Recognition of a PadR-family protein by an antibody variable fragment

A glutamate projecting from a helix was the most distinctive residue of this site, since every heavy-chain recognition loop of the starting antibody converged on it. It belonged to the target, a transcription regulator PadR N-terminal domain-containing protein from Lactobacillales. Every structure and effect described here came from computer prediction of the interface, not from measurement.

Target sequence: MNNQLNKGVIDLFLLLLLKKKDNYGYELTKISAENLNITEGAVYPVLRRLAKMGYLEIYQKVENKREKKFYRLNEKGLQYLEMLLSEWNNIDEAIKKFK

Starting antibody, numbered sequentially along each chain: VH: QVQLVQSGAEVKKPGSSVKVSCKASGGTLNRGAVSWVRQAPGQGLEWMGWIYVKVGATNYAQKFQGRVIITADESSNTAYMELNSLKSEDTAVYYCAKRTPLKDSSSPGQYTFALDIWGQGTMVTVSS VL: DIVLTQTPLSLPVSLGDQASISCRSSQSVLDSNGNSYLHWYLQKPGQSPKLLIYKASNRASGVPDRFSGSGSGTDFTLKISRVEAEDLGVYFCSQSDPRGHYTFGAGTKLELK

Modelled complex:
């Protein structure tokens, strides 16, 4: 079940997490699922799509003798986050106006 | 088109700080990064860092990490660059610069690819 | 960081000459879409830098067609087909990486013989 509102919110949330620090996919999906009250299966495809669209850099980092795939927000991703925050503000103002 | 107007020249003593302002007109600083670039007399250009004002994200060149602070005031449409612990080698012209946002709303995050809008520069002289 | 090496550092010319300036990048500046994030600027005496060429070969608005850029990946060239007095100054190449960091070449001074 794909919800246009869920997609935009998941994009925004993942980019905000990565603005704070680089992180690996398991942790990103876990934090997003818990905070958005959705399944991890709903989050991971969004993370992969953001990387495919060129908003994230991917690099390998060895932790505890395990290779983990880390994601980093690049400048294109920051520009997309800037646009999403603007759209979110518009929605917030519209809801406030009619609430 | 956005225009960038910078604060006037400053003379500073070693060990002090300088804060240069960059005010935008004809557009907002909330779209795209504001970069700071310096040029010592007779030398090339050095990128110092940028701020994405809307997002509140900054990034600094490693050479300036720990000495430079880039901020902005959204309400006055003004960005600032503060350089601390000044030395004589910090004598330079300091520029603010940015990329023009593309108006096409069909593709998110589109800007020109190069710094195409530059302030007039601010001379900072550090001498005892 | 990516290092940009410009040659020559000084280029004496007569008005009407063709001029050619090289920029070599220590790493490829290609993105996944085939764009080379390599740009050219002119700084005239006492002025701010002005963008001439972006993404290797695209002229910025208002730049005369006597300026052309070429190259891809690591090797780039700026050509001026017939040098005019207003073309004198310092030319530098610049690159931006995926994190939005910029680096600049040391510059090429175009000056009269």
């Amino acid at each position: 079940m794909n919800n246009q509102l869920n997609k935009g919110v998941i994009d925004l949330f993942l980019l905000l997490l990565l603005k704070k620090k680089d992180n690996y996919g398991y942790e990103l999906t876990k934090i997003s699922a818990e905070n958005l009250n959705i399944t991890e299966g709903a989050v991971y495809p969004v993370l992969r799509r953001l990387a495919k669209m060129g908003y994230l850099e991917i690099y390998q980092k060895v932790e505890n003798k395990r290779e983990k795939k880390f994601y980093r927000l690049n400048e294109k991703g920051l520009q997309y986050l800037e646009m999403l925050l603007s759209e979110w503000n518009n929605i917030d103002e519209a809801i406030k106006k009619f609430k | 088109q956005v225009q960038l107007v910078q604060s006037g020249a400053e003379v500073k003593k070693p060990g002090s700080s300088v804060k240069v302002s960059c005010k935008a007109s004809g557009g907002t600083l909330n779209r795209g990064a504001v970069s700071w670039v310096r040029q010592a007399p007779g030398q090339g250009l050095e990128w110092m860092g940028w701020i994405y004002v809307k997002v509140g994200a900054t990034n600094y060149a490693q050479k300036f990490q720990g000495r430079v602070i880039i901020t902005a005031d959204e309400s006055s449409n003004t960005a600032y660059m503060e350089l601390n612990s000044l030395k004589s080698e910090d004598t330079a012209v300091y520029y603010c610069a940015k990329r023009t946002p593309l108006k096409d709303s069909s593709s998110p995050g589109q800007y020109t690819f190069a710094l195409d809008i530059w302030g007039q520069g601010t001379m900072v002289t550090v001498s005892s | 960081d990516i290092v940009l090496t410009q040659t020559p550092l000084s280029l004496p010319v007569s008005l009407g000459d063709q001029a050619s300036i090289s920029c070599r990048s220590s790493q490829s500046v290609l993105d996944s879409n085939g764009n080379s994030y390599l740009h050219w600027y002119l700084q005239k005496p006492g002025q701010s830098p002005k963008l001439l060429i972006y993404k290797a070969s695209n002229r910025a608005s208002g730049v005369p067609d006597r300026f052309s850029g070429s190259g891809s990946g690591t090797d780039f060239t700026l050509k001026i087909s017939r040098v005019e007095a207003e073309d004198l100054g310092v030319y530098f190449c610049s690159q931006s990486d995926p994190r939005g960091h910029y680096t600049f070449g040391a510059g090429t001074k175009l000056e009269l013989k």

The glutamate, target E82, accepted hydrogen bonds from heavy-chain Y111 and the backbone of heavy-chain G32, and lay against heavy-chain K54 and V55. On the same helix, target L78 met heavy-chain W50 and Y52, and that tyrosine also hydrogen-bonded to target E75 and Q79. Target E75 was further held by a salt bridge to heavy-chain R99 and a main-chain hydrogen bond with light-chain P98. Each step was made on, and compared with, the best design up to that point, called the parent.

1. Heavy-chain R31→T was predicted to leave binding to the target unchanged. In CDR-H1, arginine and threonine alike only grazed target E82, so the mutation removed a positive charge without breaking an established ion pair. Heavy-chain F113 settled against target E75, K76 and Q79, but this brought no net advantage, and the parent was retained.

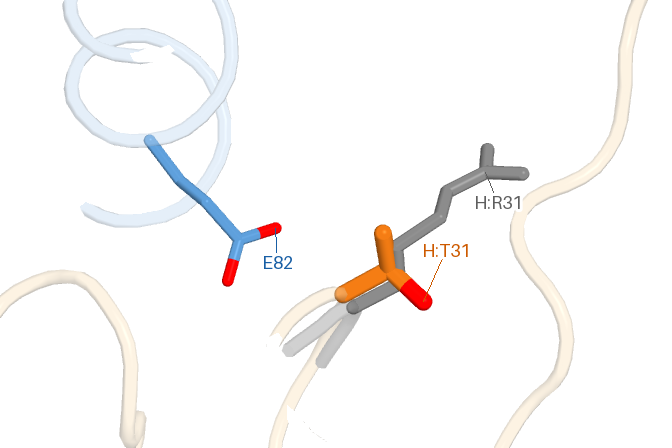
Heavy-chain R31→T beside target E82, with the old side chain in gray, the new one in orange and the target in blue. In every panel, a dashed line is a polar contact in that particular model; only those that persist from model to model count as bonds in the text.

2. Carrying light-chain R99→F, the antibody was predicted to be a stronger binder than the parent. The arginine, in CDR-L3, had placed its positive charge close to that of target R72. Phenylalanine instead rested against target E57, R72 and N74. The gain plausibly came from relieving the repulsion while supplying a flat, neutral ring that could lie along these polar side chains. The mutation was carried forward.

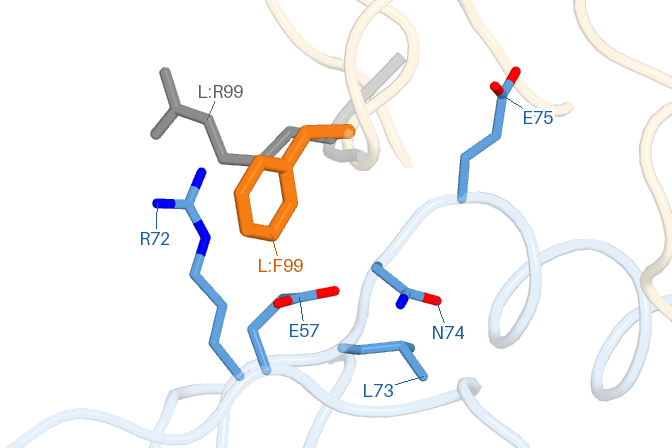
Light-chain R99→F among target E57, R72, L73, N74 and E75.

3. When heavy-chain N59→S was applied, computed binding went up. The asparagine, in CDR-H2, had made only glancing contact with target R72, and serine made no lasting contact at all. A smaller side chain may have eased crowding at the rim of the site, but the contacts did not explain the improvement. This variant became the parent.

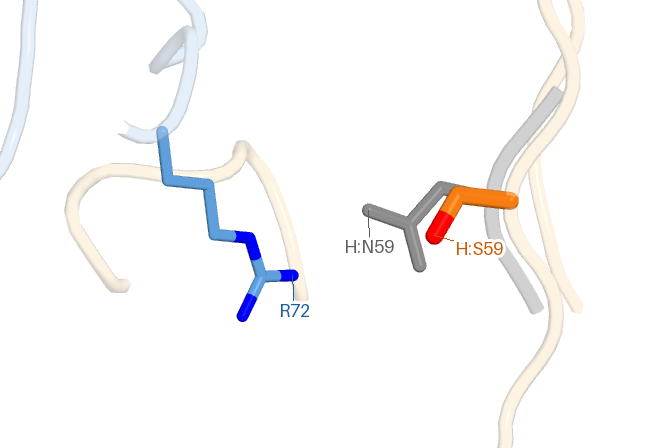
Heavy-chain N59→S shown with target R72.

4. For heavy-chain P108→R, the prediction was that binding stayed flat. The CDR-H3 proline had leaned on target M83, which arginine scarcely reached. A nonpolar ring is a natural partner for methionine, yet loosening this contact carried no evident cost, suggesting that it contributed little. Proline was kept.

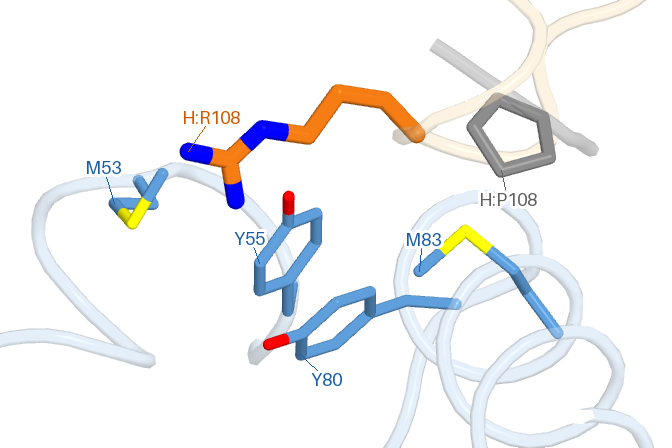
Heavy-chain P108→R near target M53, Y55, Y80 and M83, with the old binder superposed on the new pose.

5. Against the target, light-chain G100→M made for a far worse predicted binder. The CDR-L3 glycine had just brushed target E75. The methionine variant could not be placed on the target with confidence, so no new contacts could be assigned. Glycine takes up little room and permits unusual backbone angles, and either property may have mattered in the loop bearing light-chain P98 and F99. The mutation was discarded.

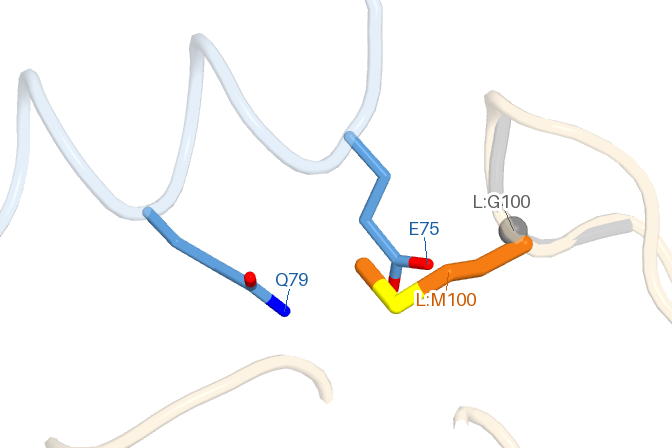
Light-chain G100→M near target E75 and Q79, with the variant superposed on the earlier design's pose.

6. The modelled outcome for heavy-chain R31→H together with heavy-chain K54→N was a large loss relative to the parent. The contacts gave little account of it. Histidine in CDR-H1 skirted target E82 as arginine had, asparagine in CDR-H2 lay against it as lysine had, and light-chain P98 gained contact with target E57. Both mutations removed positive charge near the glutamate, which may have weakened its attraction to the antibody. The tolerance of threonine in step 1 cast some suspicion on the loss of lysine, but neither mutation was tested alone. Neither was kept.

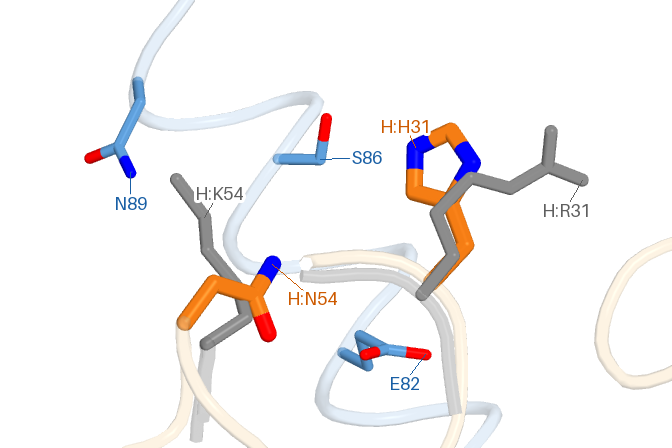
Heavy-chain R31→H and K54→N with target E82, S86 and N89.

7. Heavy-chain Y111→P combined with light-chain F99→Y weakened predicted binding. The CDR-H3 tyrosine had covered target Q79 and hydrogen-bonded to target E82; proline did neither, and heavy-chain P108 also lost its hold on target M83. The new light-chain tyrosine kept the phenylalanine's contacts with target E57, R72, L73 and N74, while light-chain P98 came against target E57. Disruption of CDR-H3 was therefore the likelier cause, although the paired mutations could not be separated. The parent stood.

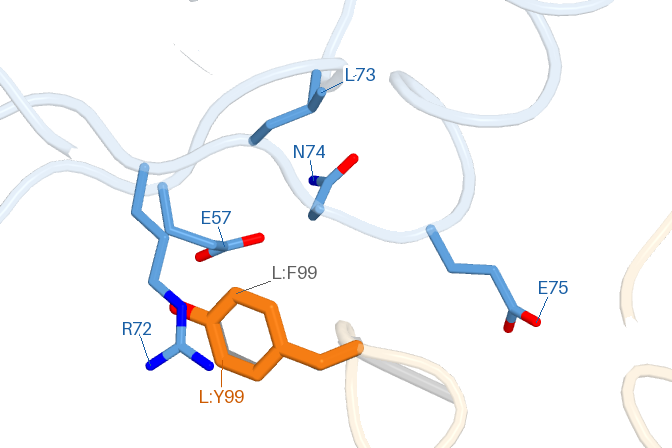
Light-chain F99→Y among target E57, R72, L73, N74 and E75.

8. With heavy-chain Y52→W and A57→K, the antibody was expected to bind more strongly than the parent. Both mutations lay in CDR-H2. Tryptophan gave up the tyrosine's hydrogen bonds to target E75 and Q79, and spread its larger ring across target L78, Q79 and E82. Lysine preserved alanine's contact with target K19 and added a hydrogen bond to its backbone, showing how a long side chain can reach the main chain of a like-charged residue. Heavy-chain R31 also formed a salt bridge with target E82. Any of these changes could have contributed, so the gain belonged to the pair, and both mutations entered the parent.

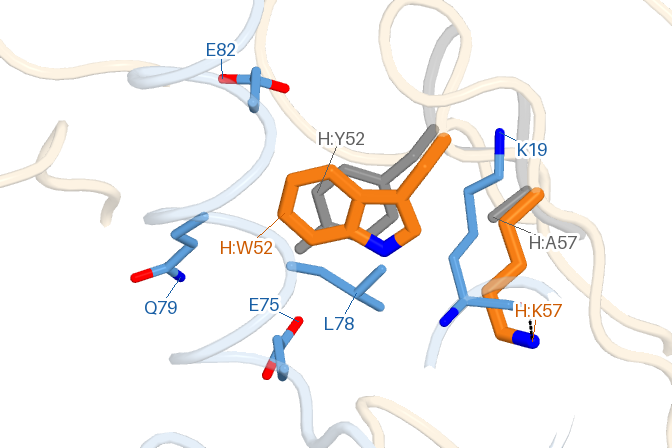
Heavy-chain Y52→W and A57→K with target K19, E75, L78, Q79 and E82.

9. When heavy-chain G56→E and light-chain G100→M were applied together, predicted binding went down. The CDR-H2 glutamate came marginally within reach of target K19, where glycine had made no stable contact. Methionine pressed on target E75, which the light-chain glycine had only skimmed. Heavy-chain W52 gained a hydrogen bond to target E82, and light-chain P98 met target E57, yet these additions did not prevent the loss. Step 5 pointed toward the methionine, though this pair alone could not settle the matter. Both mutations were dropped.

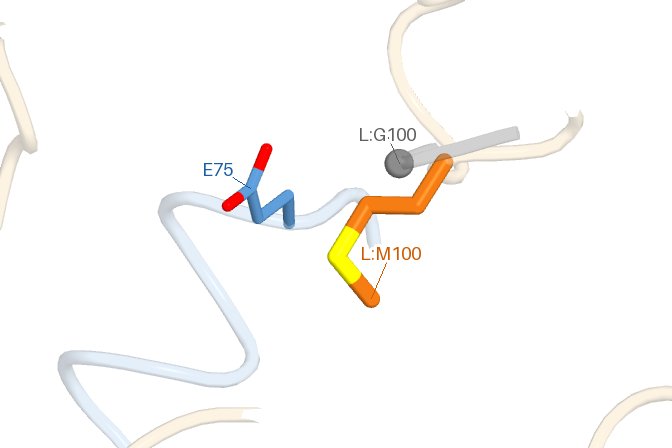
Light-chain G100→M beside target E75.

10. For heavy-chain Q110→T, the computed verdict was flat binding. Although this CDR-H3 position adjoined heavy-chain Y111, neither glutamine nor the shorter, branched threonine engaged the target, which probably explained the tolerance. The parent was unchanged.

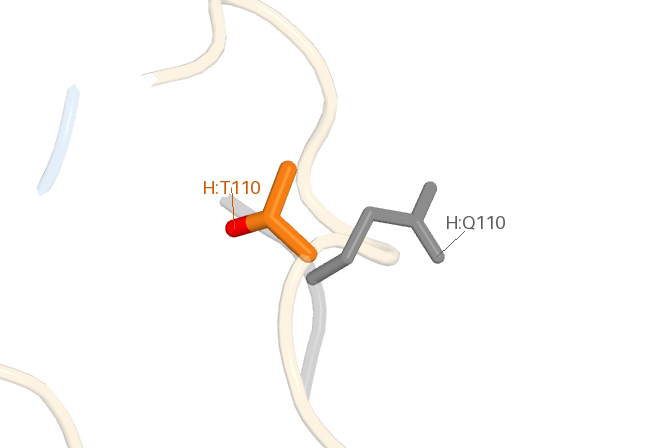
Heavy-chain Q110→T, with no target residue near enough to be drawn.

11. Light-chain N33→Q made for an essentially unchanged binder in the prediction. The mutation lengthened a CDR-L1 amide side chain by one methylene group, but neither form found a steady partner on the target. Asparagine was retained.

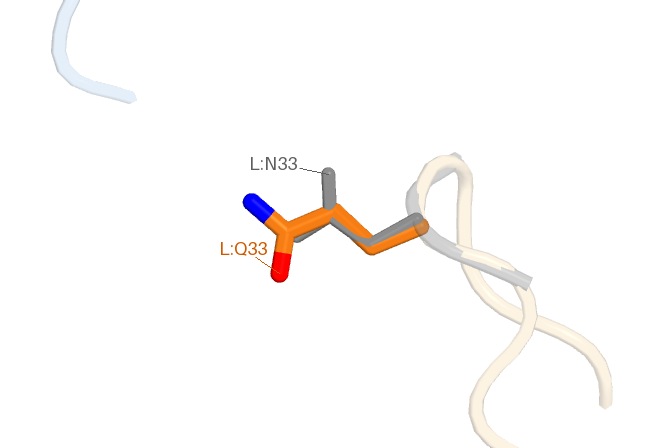
Light-chain N33→Q, with no target residue in drawing range.

12. The predicted outcome for heavy-chain T58→E, set against the parent, was neither gain nor loss. This CDR-H2 position made no persistent contact with the target before or after, so the added negative charge apparently had nothing to pair with or repel across the interface. It was not carried forward.

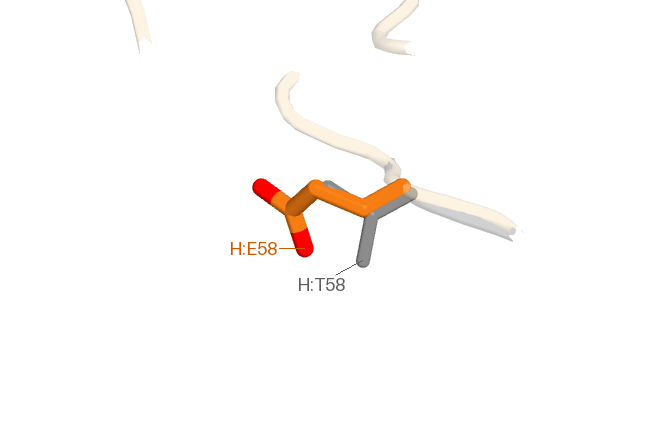
Heavy-chain T58→E, with no target residue close enough to show.

13. Light-chain A56→V left modelled binding about where it had been. Both alanine and the bulkier valine, in CDR-L2, stayed clear of the target, and the extra nonpolar surface presumably buried nothing at the interface. The parent was again retained.

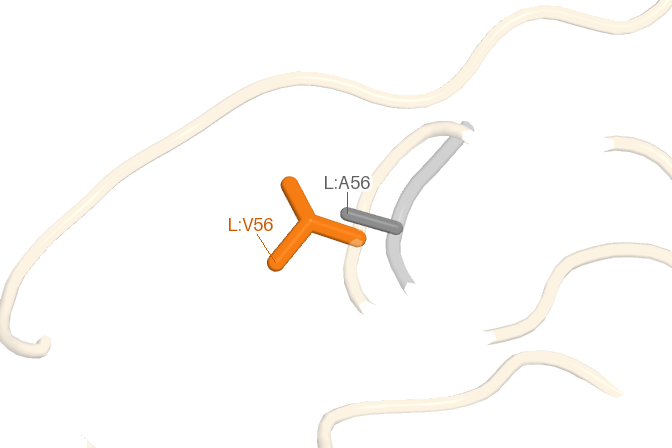
Light-chain A56→V, with the target too distant to be drawn.

14. Carrying light-chain G100→M alone, the antibody was predicted to be a weaker binder than the parent. As in step 9, methionine bore on target E75 where glycine had hardly touched it. Heavy-chain W52 hydrogen-bonded to target E82, heavy-chain K54 met target S86 and light-chain P98 met target E57, while heavy-chain P108 parted from target Y80. Such scattered changes suggested that the interface had shifted to accommodate the side chain. Methionine had now accompanied a loss in every setting tried, and glycine was kept.

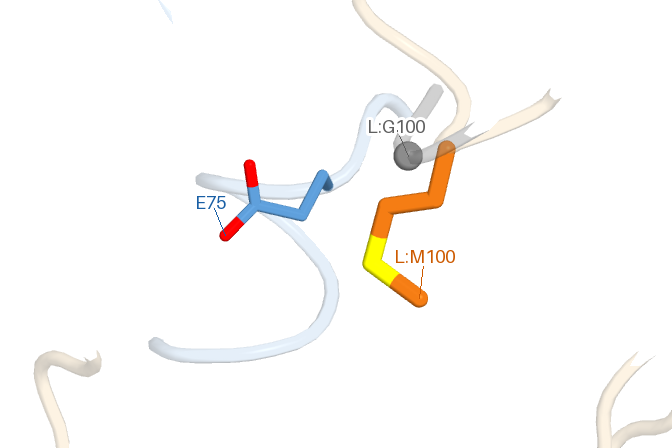
Light-chain G100→M shown with target E75.

15. When heavy-chain G56→E was applied alone, computed binding stayed flat. The CDR-H2 glutamate approached target K19, which glycine had not engaged, but formed no salt bridge; light-chain P98 again met target E57. Together with step 14, this indicated that methionine accounted for the loss in step 9. The mutation was not adopted.

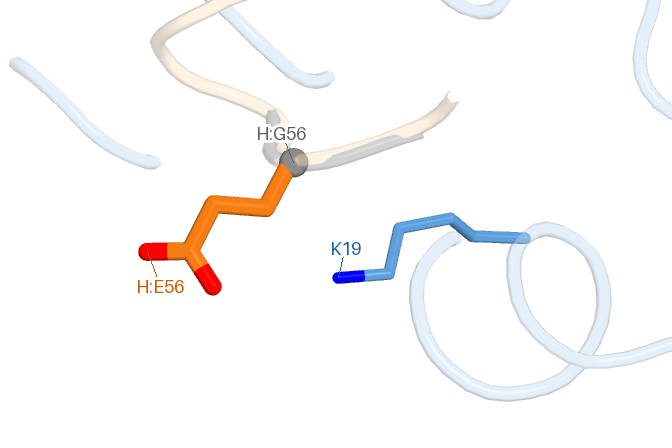
Heavy-chain G56→E beside target K19.

The best design was the one reached in step 8, carrying light-chain R99→F and heavy-chain Y52→W, A57→K and N59→S. It was predicted to bind far better than the starting antibody, and its interface was modelled with confidence.

Final sequence: VH: QVQLVQSGAEVKKPGSSVKVSCKASGGTLNRGAVSWVRQAPGQGLEWMGWIWVKVGKTSYAQKFQGRVIITADESSNTAYMELNSLKSEDTAVYYCAKRTPLKDSSSPGQYTFALDIWGQGTMVTVSS VL: DIVLTQTPLSLPVSLGDQASISCRSSQSVLDSNGNSYLHWYLQKPGQSPKLLIYKASNRASGVPDRFSGSGSGTDFTLKISRVEAEDLGVYFCSQSDPFGHYTFGAGTKLELK

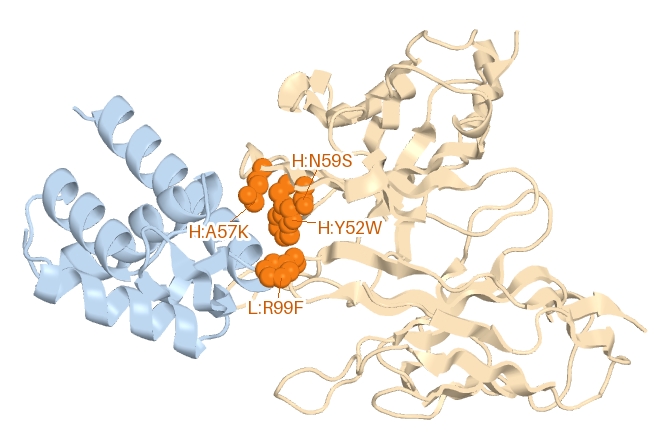
The whole final complex, with the target in pale blue, the binder in pale orange and the side chains that differ from the start as orange spheres.

The predictions favored a binder that covered the target helix with aromatic rings and gave its glutamates polar partners. Heavy-chain W50, W52 and Y111 together overlay target L78 and Q79. Target E82 was surrounded by the basic heavy-chain R31 and K54, with hydrogen bonds from heavy-chain Y111 and the G32 backbone. Target E75 was held by heavy-chain R99 and the backbone of light-chain P98, neither of which was varied. Heavy-chain V55 and K57 engaged target K19, although the benefit of heavy-chain K57 was seen only together with W52.

Near target R72, the predictions preferred a neutral aromatic ring to arginine at light-chain position 99, and serine to asparagine at heavy-chain position 59. They disfavored methionine in place of light-chain G100, the joint removal of the positive charges at heavy-chain positions 31 and 54, and the pair of mutations that put proline in place of heavy-chain Y111. Mutations at positions without steady target contact offered no predicted gain, and added contacts alone were an unreliable sign of improvement.